The target is a BON domain-containing protein from Streptomyces, or possibly one domain of it: MPAPNSAPRIVSRADLLKVFLRTDEELATEIRRTVVERLFPLSHEAVKVTVTEGIATLTGQVRDSHLLGMAERLTHSVEGIVQVHCQLETPTSP

The starting binder is a nanobody, numbered sequentially along its chain: EVQLVESGGGLVQAGGSLRLSCVASGITNEDMPMAWYRQPPGNERDWVATIFEKFTYYADSVKGRFTVSRDNAKNTLYLQMNSLEPEDTATYYCWDYTQDIWGQGTLVTVSS

All structures and outcomes here are computed predictions, and none has been tested by experiment.

The first step changes T to F at position 98, in the binder's CDR3, and computed binding goes down. T98 only grazes the target's R38, so there is little contact to lose. The variant cannot be placed reliably on the target, which leaves the drop unexplained.

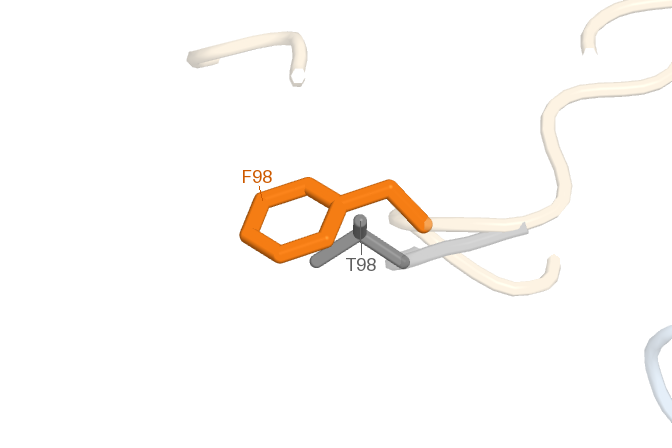
T to F at position 98, with the old side chain gray and the new one orange; target residues, blue in close-ups, are too distant to appear here. Dashes in these pictures mark polar contacts in a single prediction; the text follows the consensus of the predictions, so the two can differ.

Changing Y to R at position 57 in CDR2, together with Y to N at position 97 in CDR3, gives a design that ranks lower. In the incumbent, still the starting design, Y57 rests against the target's H66 and M70. Y97 hydrogen-bonds to the backbone of target T34 and lies against R38, L39 and L74. The variant's pose is uncertain, but replacing both rings with polar side chains may sacrifice that packing.

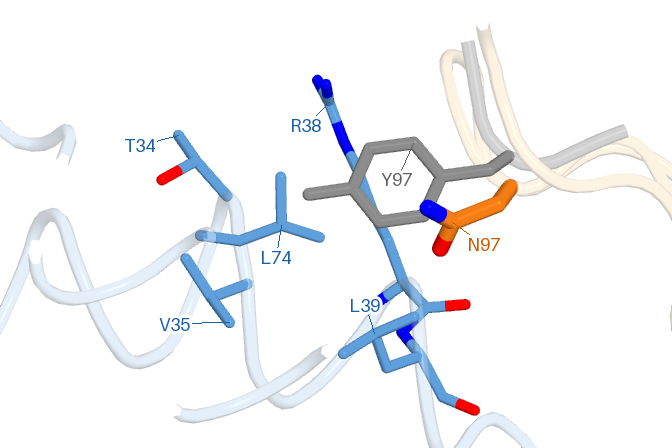
Y to N at position 97, overlaid on the incumbent's pose near target T34, R38, L39 and L74.

With F to R at position 52 in CDR2 and Y to F at position 97, predicted binding is weaker. F52 sits against the target's M70 and R73, where an arginine could meet charge repulsion. F97 keeps the ring but lacks tyrosine's hydrogen-bonding hydroxyl. Either change could be responsible, and no dependable pose emerges to help separate them.

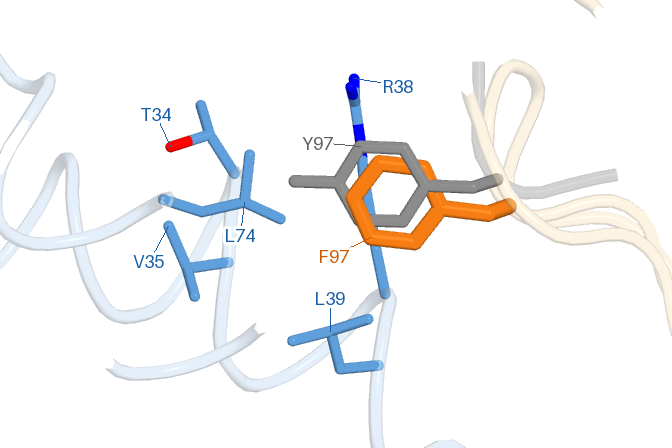
Y to F at position 97, with target T34, R38, L39 and L74.

The next step pairs T to I at position 98 with D to N at position 100, both in CDR3, and comes out behind in the prediction. D100 lies against the target's R38, so removing its negative charge may cost some attraction. This is tentative, since the changes come together and the new contacts are unresolved.

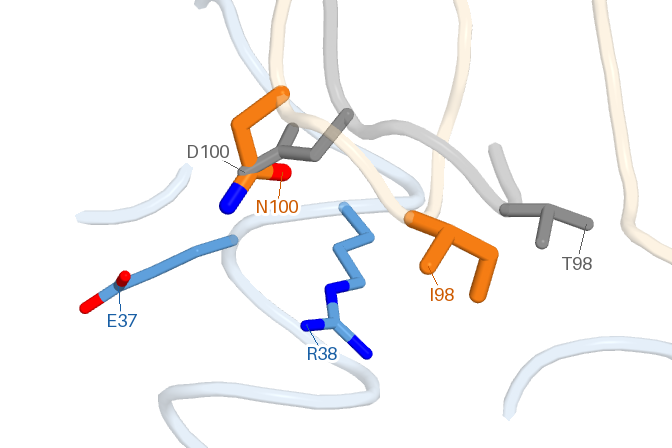
D to N at position 100 and T to I at position 98, with target E37 and R38.

In CDR1, P to I at position 33 has a negative predicted effect. P33 touches the target's M70. Isoleucine is bulkier and releases proline's constraint on the backbone, which may not suit the incumbent's present fit, though the variant has no trustworthy pose to show it.

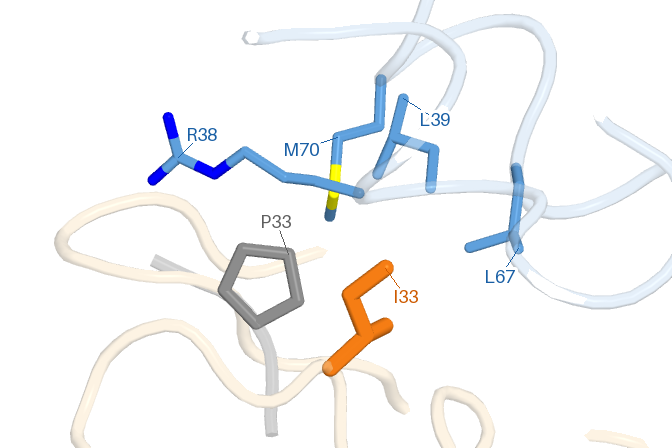
P to I at position 33, with target R38, L39, L67 and M70.

On its own, Y to L at position 97 lowers computed binding. Leucine is hydrophobic, but its side chain cannot hydrogen-bond to the target's T34 and may cover R38, L39 and L74 less well. Where it actually settles is unclear.

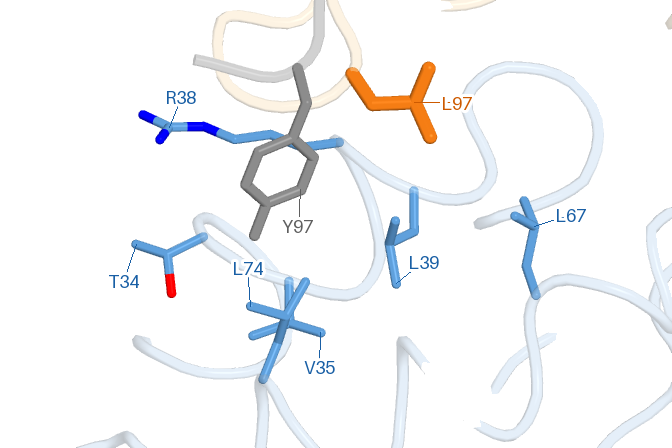
Y to L at position 97, overlaid on the incumbent's pose near target T34, R38, L39 and L74.

A broader step combines T to M at position 50, Y to Q at position 57, W to Y at position 95 and Y to W at position 97. It ranks lower. T50, in CDR2, only brushes the target's L67 and M70, while W95, in CDR3, lies against R38, L39 and P41. With several aromatic contacts altered and no reliable pose, no single change can be blamed.

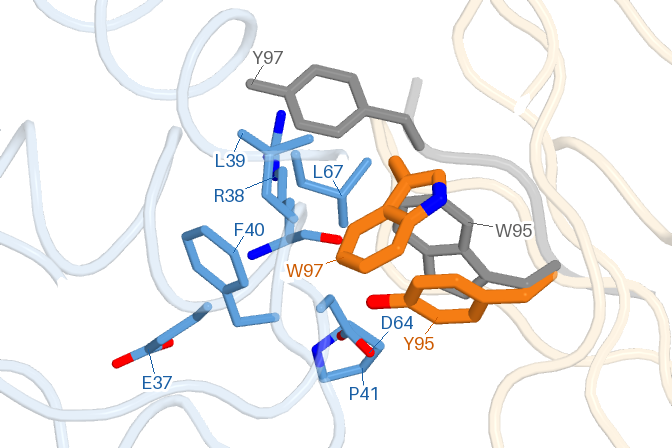
Y to W at position 97 and W to Y at position 95, overlaid on the incumbent's pose near target R38, L39 and P41.

Tried alone, Y to W at position 97 also comes out behind in the prediction. Its contacts cannot be assigned with confidence, but a larger ring apparently does not substitute for tyrosine's fit against the target's T34, R38, L39 and L74.

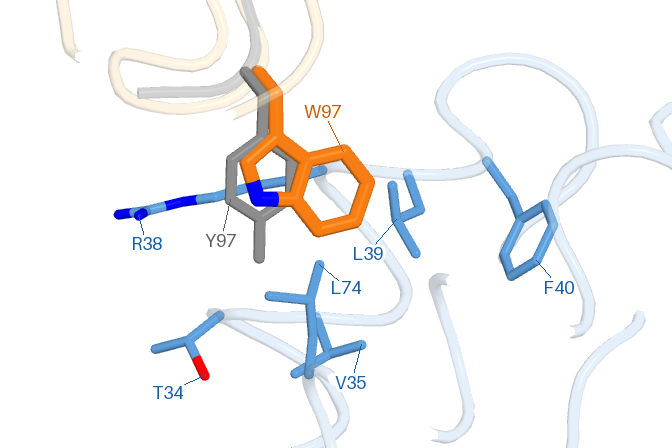
Y to W at position 97, overlaid on the incumbent's pose near target T34, R38, L39 and L74.

After N to S at position 29, K to S at position 54, Y to R at position 57 and Y to L at position 97, predicted binding is weaker. The binder's N29 and K54 make no lasting contact with the target. The new pose is uncertain, but the lost tyrosines are likelier causes, especially as L97 is unfavorable alone.

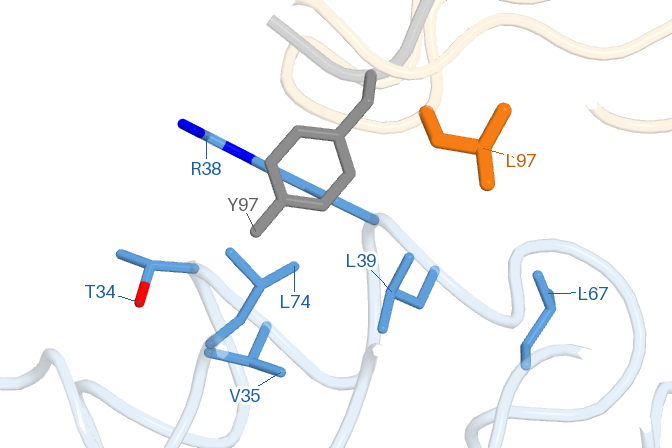
Y to L at position 97, overlaid on the incumbent's pose beside target T34, R38, L39 and L74.

The next step combines Y to G at position 97 with D to K at position 100, and computed binding goes up sharply. G97 gives up tyrosine's contacts and makes a backbone hydrogen bond to the target's R38. Where D100 simply leaned on R38, K100 forms a salt bridge with target E37, hydrogen-bonds to the backbone of R33 and lies along E37 and R38.

The wider interface shifts too. The binder's W47 and Y57 gain contact with target L67, and F52 with target L74. Meanwhile, binder M32, P33 and E53 lose their respective contacts with L74, M70 and R73. Removing the ring may let the binder settle differently while the long, positive lysine anchors it, but neither change is tested alone. This design becomes the incumbent.

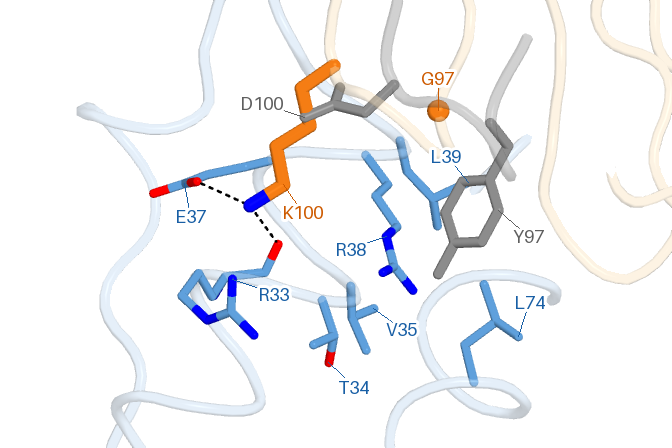
Y to G at position 97 and D to K at position 100, with target R33, E37 and R38.

On this new background, P to I at position 33 ranks higher and is carried forward. P33 now touches the target's L39 instead of M70, and isoleucine's branched side chain reaches both L39 and R38. The same change was unfavorable earlier, which suggests that a rejected substitution deserves another look once its surroundings move.

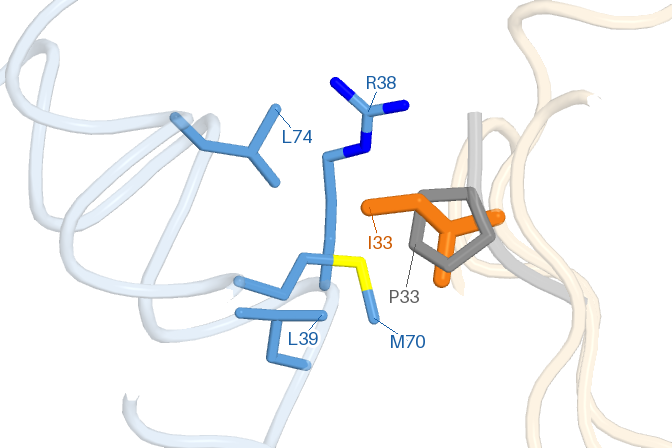
P to I at position 33, with target R38, L39, M70 and L74.

Changing Y to V at position 57 leaves predicted binding about the same. Valine trades tyrosine's contacts with the target's L67 and M70 for one with H66, so the ring seems dispensable here. The incumbent keeps Y57.

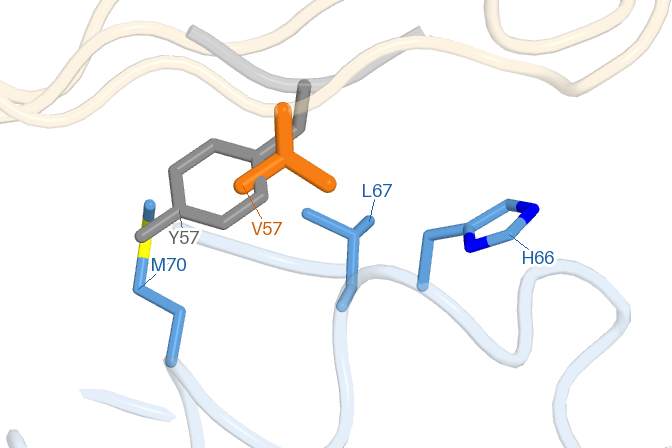
Y to V at position 57, with target H66, L67 and M70.

Together, T to I at position 28, F to Y at position 52, F to E at position 55 and T to F at position 98 have a positive predicted effect. In CDR2, F55 hardly reached the target's R73, whereas the negatively charged E55 forms a salt bridge with it. Y52 keeps the contacts with target M70 and L74, position 98 still only skims R38, and position 28 has no steady contact before or after. The salt bridge is the most plausible contributor, although this step does not isolate it. All four changes join the incumbent.

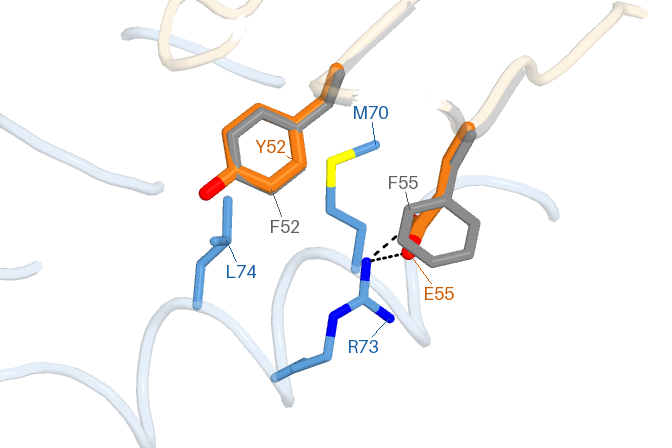
F to Y at position 52 and F to E at position 55, with target M70, R73 and L74.

With T to V at position 50, Y to A at position 57, G to L at position 97 and F to L at position 98, computed binding falls steeply. V50 retains contact with the target's L67 and L98 remains peripheral, but A57 loses L67 and M70 and scarcely reaches H66. L97 lies against target R38 and L39, with a backbone hydrogen bond to R38, while the binder's I33 loses both residues, suggesting competition for one patch. New hydrogen bonds from binder Y58 and K63 to target H66 do not make up the loss.

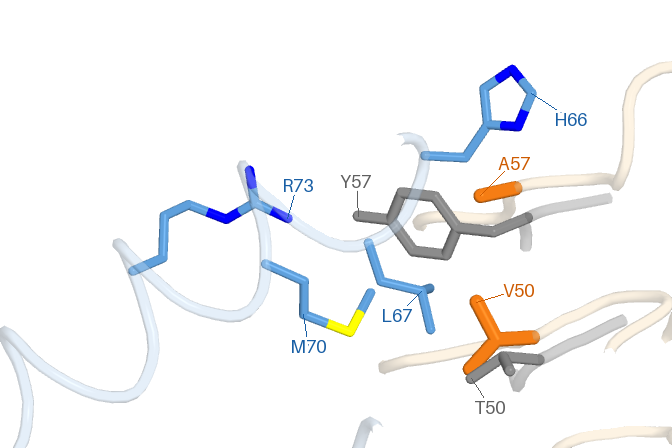
Y to A at position 57 and T to V at position 50, with target H66, L67 and M70.

Pairing I to Y at position 33 with Y to W at position 52 comes out behind in the prediction. Both keep their target contacts, and Y33 adds M70, yet the binder's T50 and Y57 lose their hold on target L67. The larger rings may prop that part of the interface apart, so a local gain needs checking against losses nearby.

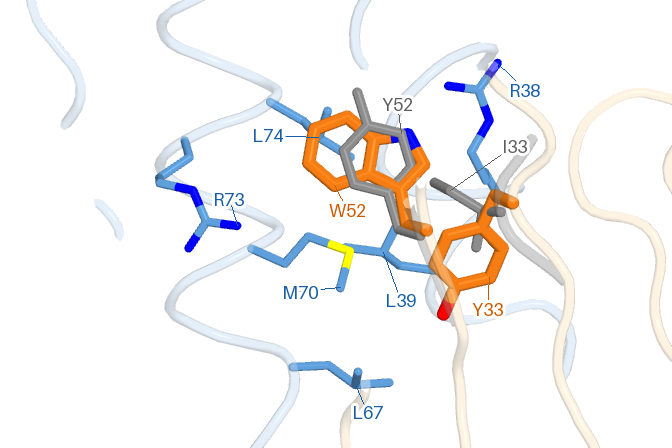
I to Y at position 33 and Y to W at position 52, with target R38, L39, M70 and L74.

Another step makes E to T at position 55, Y to F at position 57, G to I at position 97 and K to S at position 100. Predicted binding is much weaker. The short, neutral T55 and S100 lose the salt bridges to the target's R73 and E37. F57 touches target H66 instead of L67 and M70, and binder W47 also loses L67. Like leucine before it, I97 takes over target R38 and L39 as I33 loses them. Several of these losses probably contribute.

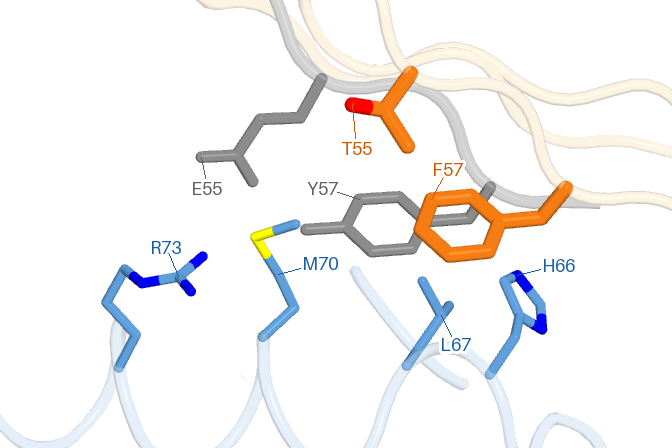
Y to F at position 57 and E to T at position 55, with target H66, L67, M70 and R73.

The best design overall carries I28, I33, Y52, E55, G97, F98 and K100, has a confidently predicted interface and ranks far higher than the start: EVQLVESGGGLVQAGGSLRLSCVASGIINEDMIMAWYRQPPGNERDWVATIYEKETYYADSVKGRFTVSRDNAKNTLYLQMNSLEPEDTATYYCWDGFQKIWGQGTLVTVSS

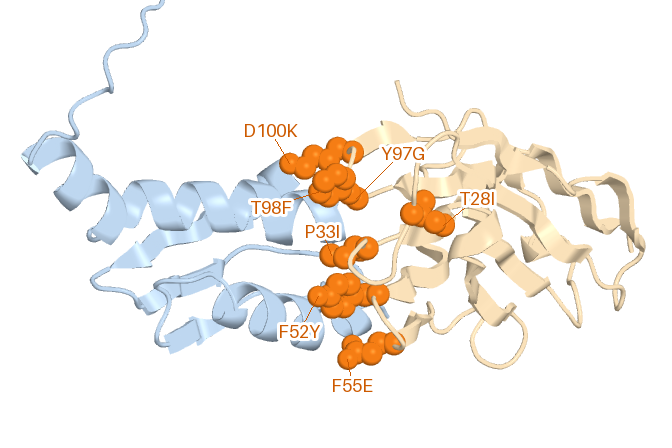
The final complex, with the target pale blue, the binder pale orange and side chains that differ from the start as orange spheres.

Against this target, the predictions favor hydrophobic packing supported by complementary charges. The binder's positive K100 pairs with target E37, its negative E55 with R73, and its acidic framework residues E44 and D46 with R63. For packing, they favor a branched, nonpolar I33 on target R38 and L39, alongside glycine at binder position 97, and a single aromatic ring at position 52 on target M70 and L74. Binder W47, T50 and Y57 cover target L67, though position 57 tolerates valine. Binder Y37, W95 and W102 place rings against target P41, and binder D60 hydrogen-bonds to H66, but none of these is varied alone.

The predictions argue against enlarging positions 33 and 52 together. They also disfavor designs that put a bulky aliphatic residue at position 97 once I33 occupies the neighboring patch, or that remove the charges at positions 55 and 100, although those lessons come from combined changes.